Mutating a nanobody against a Dethiosulfovibrio acyl carrier protein

The target, acyl carrier protein from Dethiosulfovibrio: MSRADIELKVRQAVATELGMSVEDVPSDGDLETLGADSMNVVDIVMELEDAYGLEVPEEAMEAVKLVSDLTNYVAARVS

The starting nanobody: QVQLVESGGGSVQAGGSLRLSCAASGYTSSIFIVGWFRQAPGKEREGVAALNIFRGKTYYADSVKGRFTVSLDNAKNTVYLQMNSLKPEDTALYYCAASSNPRDAELSLDNADYWGQGTQVTVSA

Folding the sequences together gives this model.
Amino acid sequence: MSRADIELKVRQAVATELGMSVEDVPSDGDLETLGADSMNVVDIVMELEDAYGLEVPEEAMEAVKLVSDLTNYVAARVS
Amino acid sequence: QVQLVESGGGSVQAGGSLRLSCAASGYTSSIFIVGWFRQAPGKEREGVAALNIFRGKTYYADSVKGRFTVSLDNAKNTVYLQMNSLKPEDTALYYCAASSNPRDAELSLDNADYWGQGTQVTVSA
């Protein structure tokens, strides 16, 4: 599974949660600037956990700021 | 619990290359920074290179910039240190280390939660 595939799925999860087009979600965008609150981030992470069979620690969810944080985390744990 | 196991150490002549590996096992979902320290006889353990997995950033000691590269393998849970243009001064016991705190930016002696056993690198003049 490529990083590009993971990035697209992460961007899609963000777009779905925030009611945006995926084209409007930059790969390194700031989630708060895109309009995400802490509950949006939790819901995005839960979607990624389900999609990839991952378990993301709570402290990681609290530290997420960028779209690329999620891409980096998932890419390092799937293969 | 996380276990780190280094391999790839050995002896080379100055100017040579080696690639060290650090295989991680156990609860690796909690690992956010992974990197390399080294300790030469009679010296303090010093940071060499690190990868902040969460932020996607790498860090290098000034003495190894341009010669060493840290990377994450496509075979998950393995981190490499590619060491090129080796010098006798690079002779040391090399340790893999990791931090489980996603808010830390760099790896340090104070924030490393997990350590490997070390692998010896010896560079002959």

The site lay in the target's mostly helical C-terminal region, from Glu55 to Ser79, where charged side chains surround several alanines and Tyr73. Residues are numbered sequentially along each chain, not by an antibody scheme. All structures and binding outcomes here are predictions, with no experimental measurements behind them. Each round began from the best design so far, the parent, and only improvements were carried forward.

In round 1, grafting F54S onto the starting nanobody loosened its predicted grip. Neither version could be placed reliably on the target, so contacts cannot explain the cost of trading this CDR2 ring for a small hydroxyl.

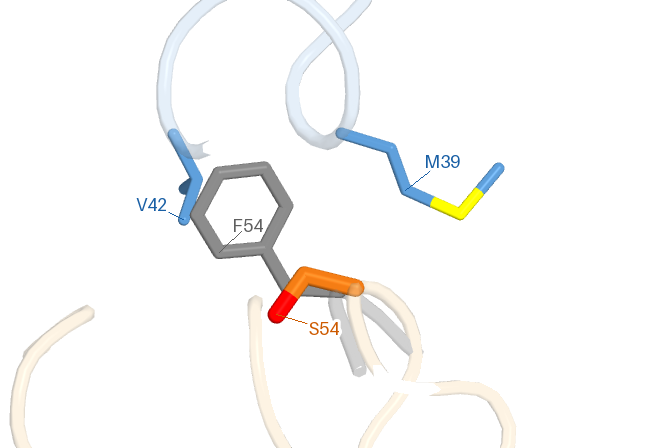
F54S, with the old binder laid onto the new pose, the old side chain gray, the new one orange, and target Met39 and Val42 blue. Dashes in these pictures mark polar contacts in a single prediction; some don't hold up in repeat predictions, and the text doesn't count them.

In round 2, R55K+G56Q gave weaker computed binding. The pair kept CDR2's positive charge and replaced a flexible glycine, but the pose stayed uncertain and neither mutation can be singled out.

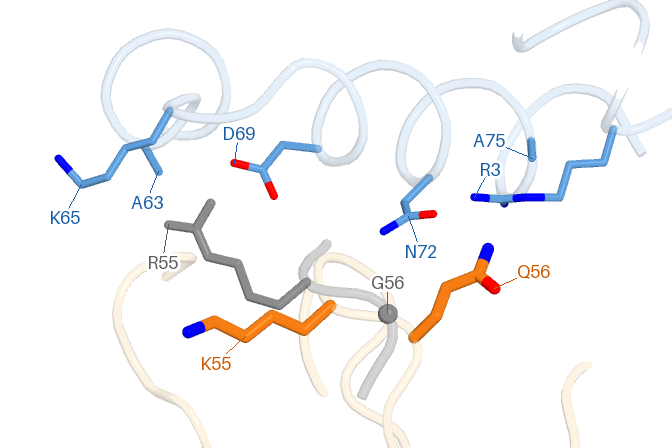
R55K+G56Q with target Ala63, Lys65, Asp69 and Asn72.

With R103F introduced in round 3, predicted affinity rose. The nanobody now had a defined pose, with Phe103 of CDR3 against target Glu62 and Ala63. A ring probably suited the alanine methyl and glutamate methylenes better than a flexible cation did. This became the parent.

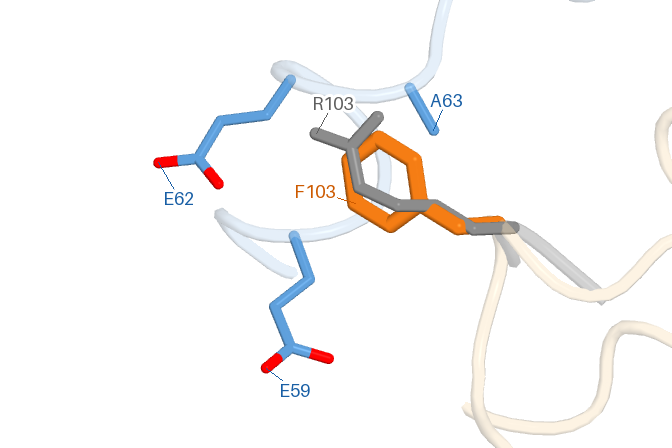
R103F with target Glu59, Glu62 and Ala63.

Grafting F54L onto that parent in round 4 improved its modelled grip, and the mutation was kept. The phenylalanine had touched target Ala63, Val64, Asp69 and Tyr73. Leucine retained Ala63, Asp69 and a backbone hydrogen bond to target Asn72. It touched less yet fared better, perhaps because a smaller hydrophobe fitted more comfortably.

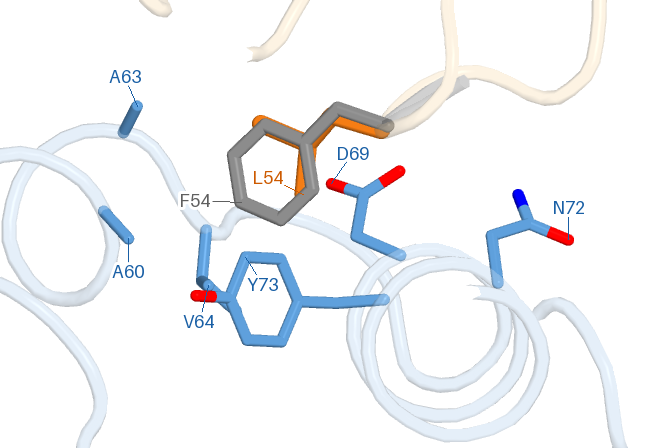
F54L with target Ala63, Val64, Asp69, Asn72 and Tyr73.

For R55T, in round 5, computed binding was far weaker. The binder's Arg55 had lain against target Asp69, formed a salt bridge with it and hydrogen-bonded to the backbone of Ala63. Short, neutral threonine could hardly do the same, and the pose became uncertain.

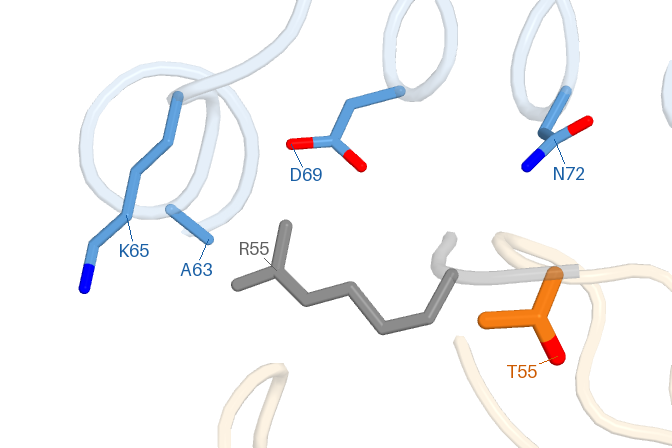
R55T with target Ala63 and Asp69.

With S29L in round 6, predicted affinity fell sharply. Ser29 of CDR1 had used its backbone to hydrogen-bond with target Tyr73 and Arg77. So close an approach may leave little room for leucine, and the variant had no dependable placement.

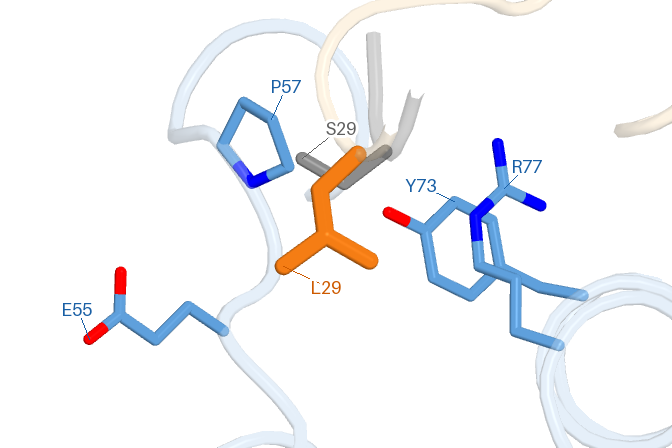
S29L with target Glu55, Pro57, Tyr73 and Arg77.

Putting T28A into the parent in round 7 greatly loosened its predicted grip. Thr28 of CDR1 had made a backbone hydrogen bond to target Arg77, which the alanine only grazed. Since alanine has the same backbone groups, threonine may have been holding the loop in shape.

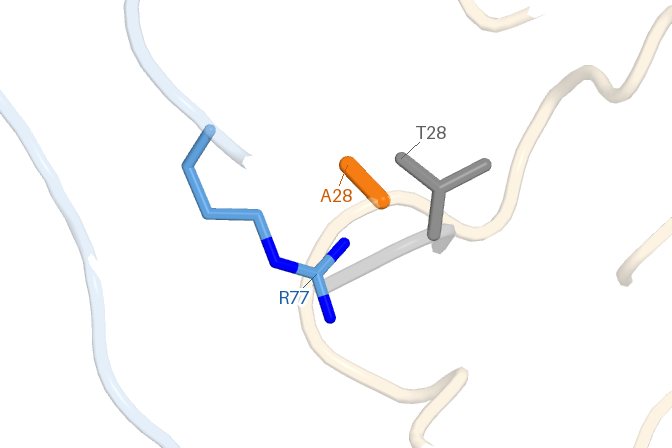
T28A with target Arg77.

In round 8, F32W+P102F gave much weaker computed binding. Phe32 of CDR1 had rested on target Ala60 and Tyr73, and Pro102 of CDR3 on target Glu59 and Ala63. No clear pose survived. Either larger side chain could have crowded the helix surface.

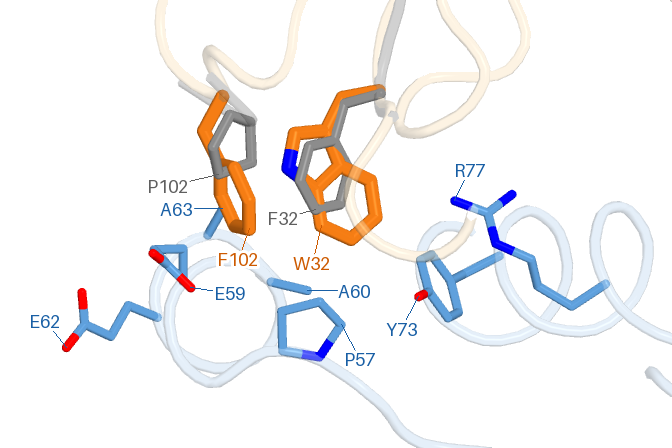
F32W+P102F laid onto the parent's pose, with target Glu59, Ala60, Ala63 and Tyr73.

With S29D+G56W introduced in round 9, predicted affinity dropped steeply. The binder's Ser29 had bonded to target Tyr73 and Arg77, while its Gly56 merely brushed target Asn72. The variant could not be placed reliably. Aspartate might be repelled by target Glu55, or tryptophan might distort CDR2, but the effects were not separated.

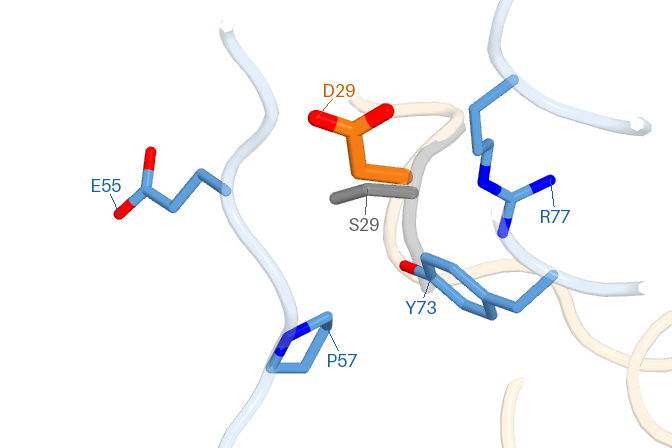
S29D with target Glu55, Tyr73 and Arg77.

Grafting P102E onto the parent in round 10 greatly weakened its modelled grip. Proline's packing against target Glu59 and Ala63 gave way to an uncertain pose. Glutamate would both free the CDR3 backbone and bring negative charge to an acidic patch.

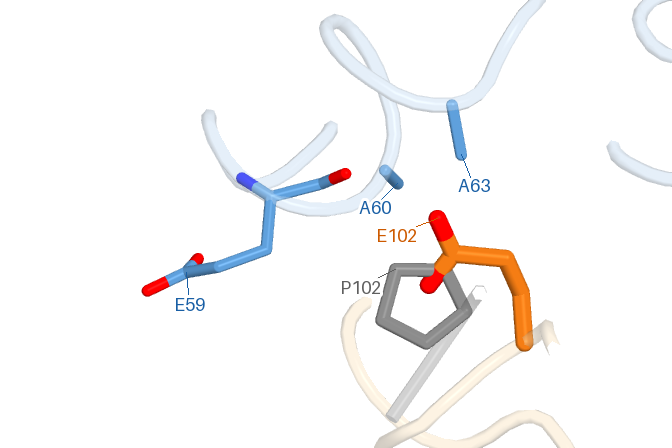
P102E with target Glu59, Ala60 and Ala63.

Computed binding for F103K, in round 11, was weaker. Where the ring had covered target Glu62 and Ala63, lysine found no lasting contact. Complementary charge was apparently a poor substitute for packing.

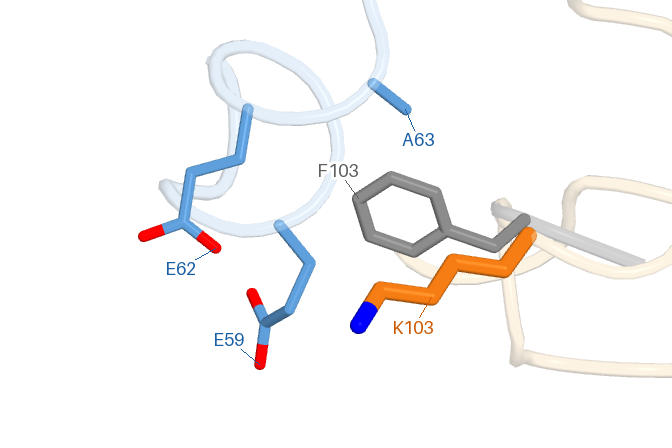
F103K with target Glu59, Glu62 and Ala63.

With P102R in round 12, predicted affinity fell a long way. The nanobody lost its defined placement, including the contact with target Glu59 and Ala63. Both charges had now failed here, suggesting that proline's compact shape or rigidity was what mattered.

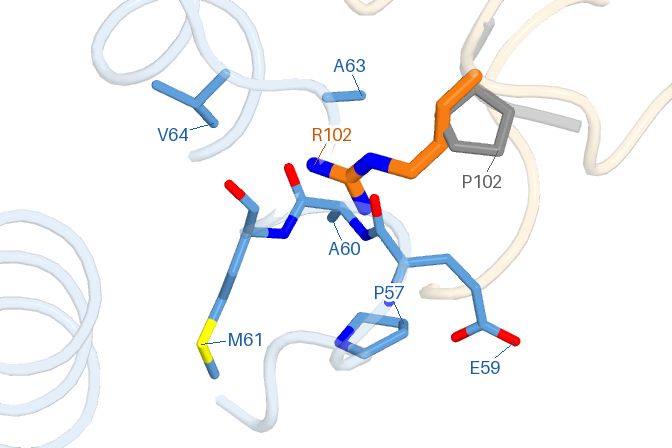
P102R laid onto the parent's pose, with target Glu59, Ala60 and Ala63.

Adding F103I in round 13 loosened the predicted grip severely. Isoleucine gave no settled pose in place of the ring's contact with target Glu62 and Ala63. Hydrophobicity alone seemed insufficient, perhaps because a beta-branched side chain lacks phenylalanine's reach and flat face.

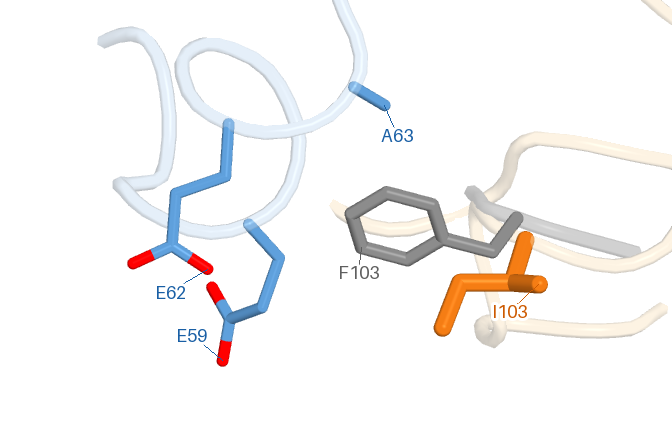
F103I with target Glu59, Glu62 and Ala63.

In round 14, I31Y+R55S gave far weaker computed binding. Ile31 of CDR1 had made a backbone hydrogen bond to target Arg77, and the binder's Arg55 had paired with target Asp69. The pose became unreliable. Given R55T, losing arginine could explain this, leaving the tyrosine's effect unknown.

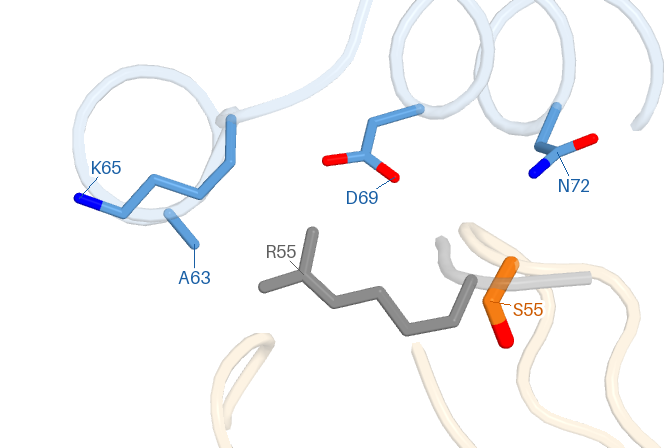
R55S laid onto the parent's pose, with target Ala63 and Asp69.

With I53L introduced in round 15, predicted affinity rose substantially. Ile53 of CDR2 had only skimmed target Asn72, Ala76 and Arg77. Leucine settled against Ala76, and the binder's Pro102 gained contact with target Ala60. Moving the branch one carbon outward may have let the whole binding face seat better. This became the parent.

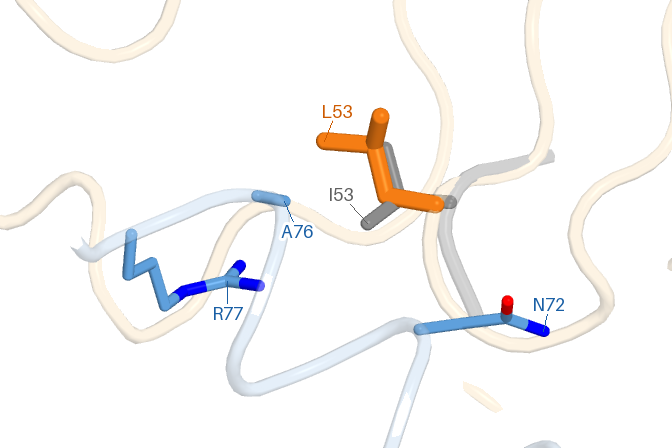
I53L with target Asn72, Ala76 and Arg77.

Grafting V34I+K57S onto it in round 16 was not the next step; that round tried F32R+L54I, which greatly loosened the modelled grip. The binder's Phe32 had covered target Ala60 and Tyr73, while its Leu54 lay against target Asp69 and Tyr73. The variant had no trustworthy pose. Either a charge on that nonpolar patch or beta-branching in CDR2 could have been responsible.

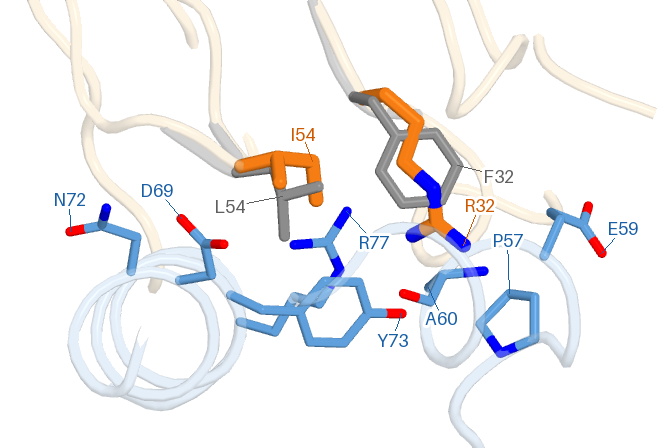
F32R+L54I laid onto the parent's pose, with target Ala60, Asp69, Asn72 and Tyr73.

For V34I+K57S, in round 17, computed binding was tighter, and both mutations were kept. Neither position 34 in CDR1 nor 57 in CDR2 touched the target consistently, before or after. The binder's Ser29, however, gained a hydrogen bond to the backbone of target Glu55. An indirect adjustment of the loops is plausible, though neither mutation can take the credit alone.

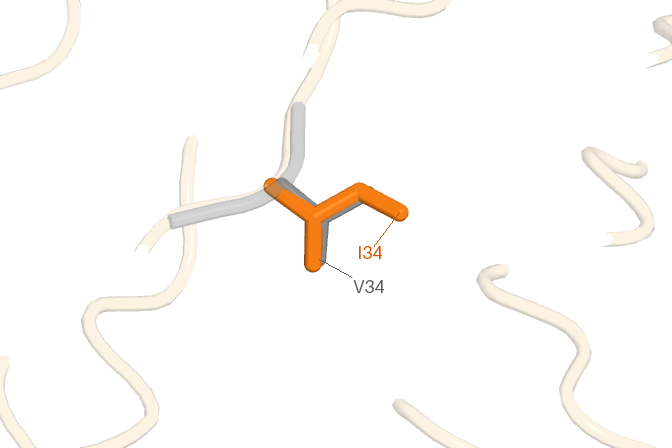
V34I, with no target residue close enough to be drawn.

With L54F+F103R in round 18, predicted affinity fell sharply. The restored Phe54 spread over target Ala60, Ala63, Val64, Asp69 and Tyr73, while the restored Arg103 touched target Ala63 and hydrogen-bonded to the backbone of Glu62. But the binder's Ser29 lost its bond to target Glu55, and its Arg55 came near the like charge of target Lys65. The extra local contacts seemed to come at the expense of the wider fit.

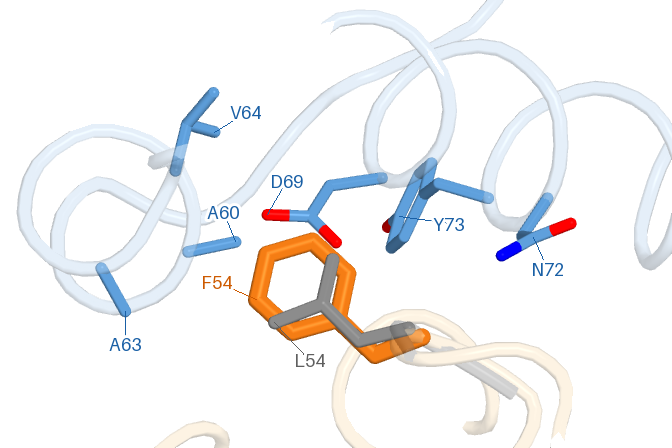
L54F with target Ala60, Ala63, Val64, Asp69 and Tyr73.

The best design was therefore that of round 17, carrying V34I+I53L+F54L+K57S+R103F. It was predicted to bind far better than the starting nanobody, through a confidently modelled interface.

Its sequence: QVQLVESGGGSVQAGGSLRLSCAASGYTSSIFIIGWFRQAPGKEREGVAALNLLRGSTYYADSVKGRFTVSLDNAKNTVYLQMNSLKPEDTALYYCAASSNPFDAELSLDNADYWGQGTQVTVSA

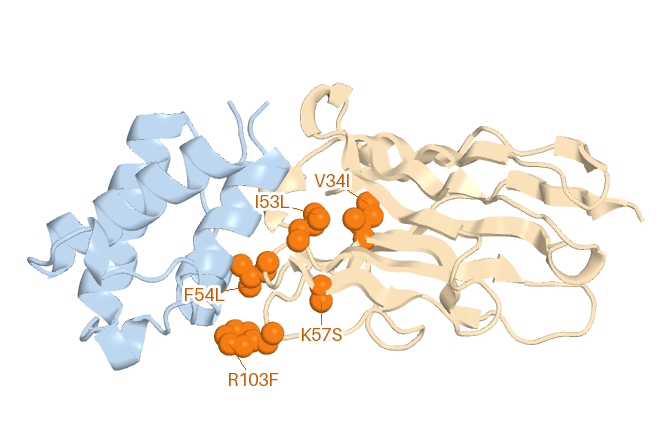
The final complex, with the target pale blue, the binder pale orange and side chains that differ from the start as orange spheres.

Against this target, the predictions favor fitted nonpolar packing on the helical alanines, even where acidic residues lie nearby. In CDR3, that means compact Pro102 over target Glu59, Ala60 and Ala63, and aromatic Phe103 over Glu62 and Ala63. In CDR2, it means Leu53 on target Ala76 and Leu54 against target Asp69, beside an Arg55 that reaches both Asp69 and the backbone of Ala63.

In CDR1, they favor keeping Thr28 and a small Ser29, which join Ile31 in backbone hydrogen bonds to target Arg77, with Phe32 on target Ala60 and Tyr73. Framework Leu72 and Asn74, never varied, complete the interface around target Ala76, and the binder's Ile34 and Ser57 appear to help indirectly when introduced together. The changes to avoid in the binder, by these predictions, are charge at 102 or 103, isoleucine at 53 or 103, serine or phenylalanine at 54, a short side chain at 55, and bulk at 29.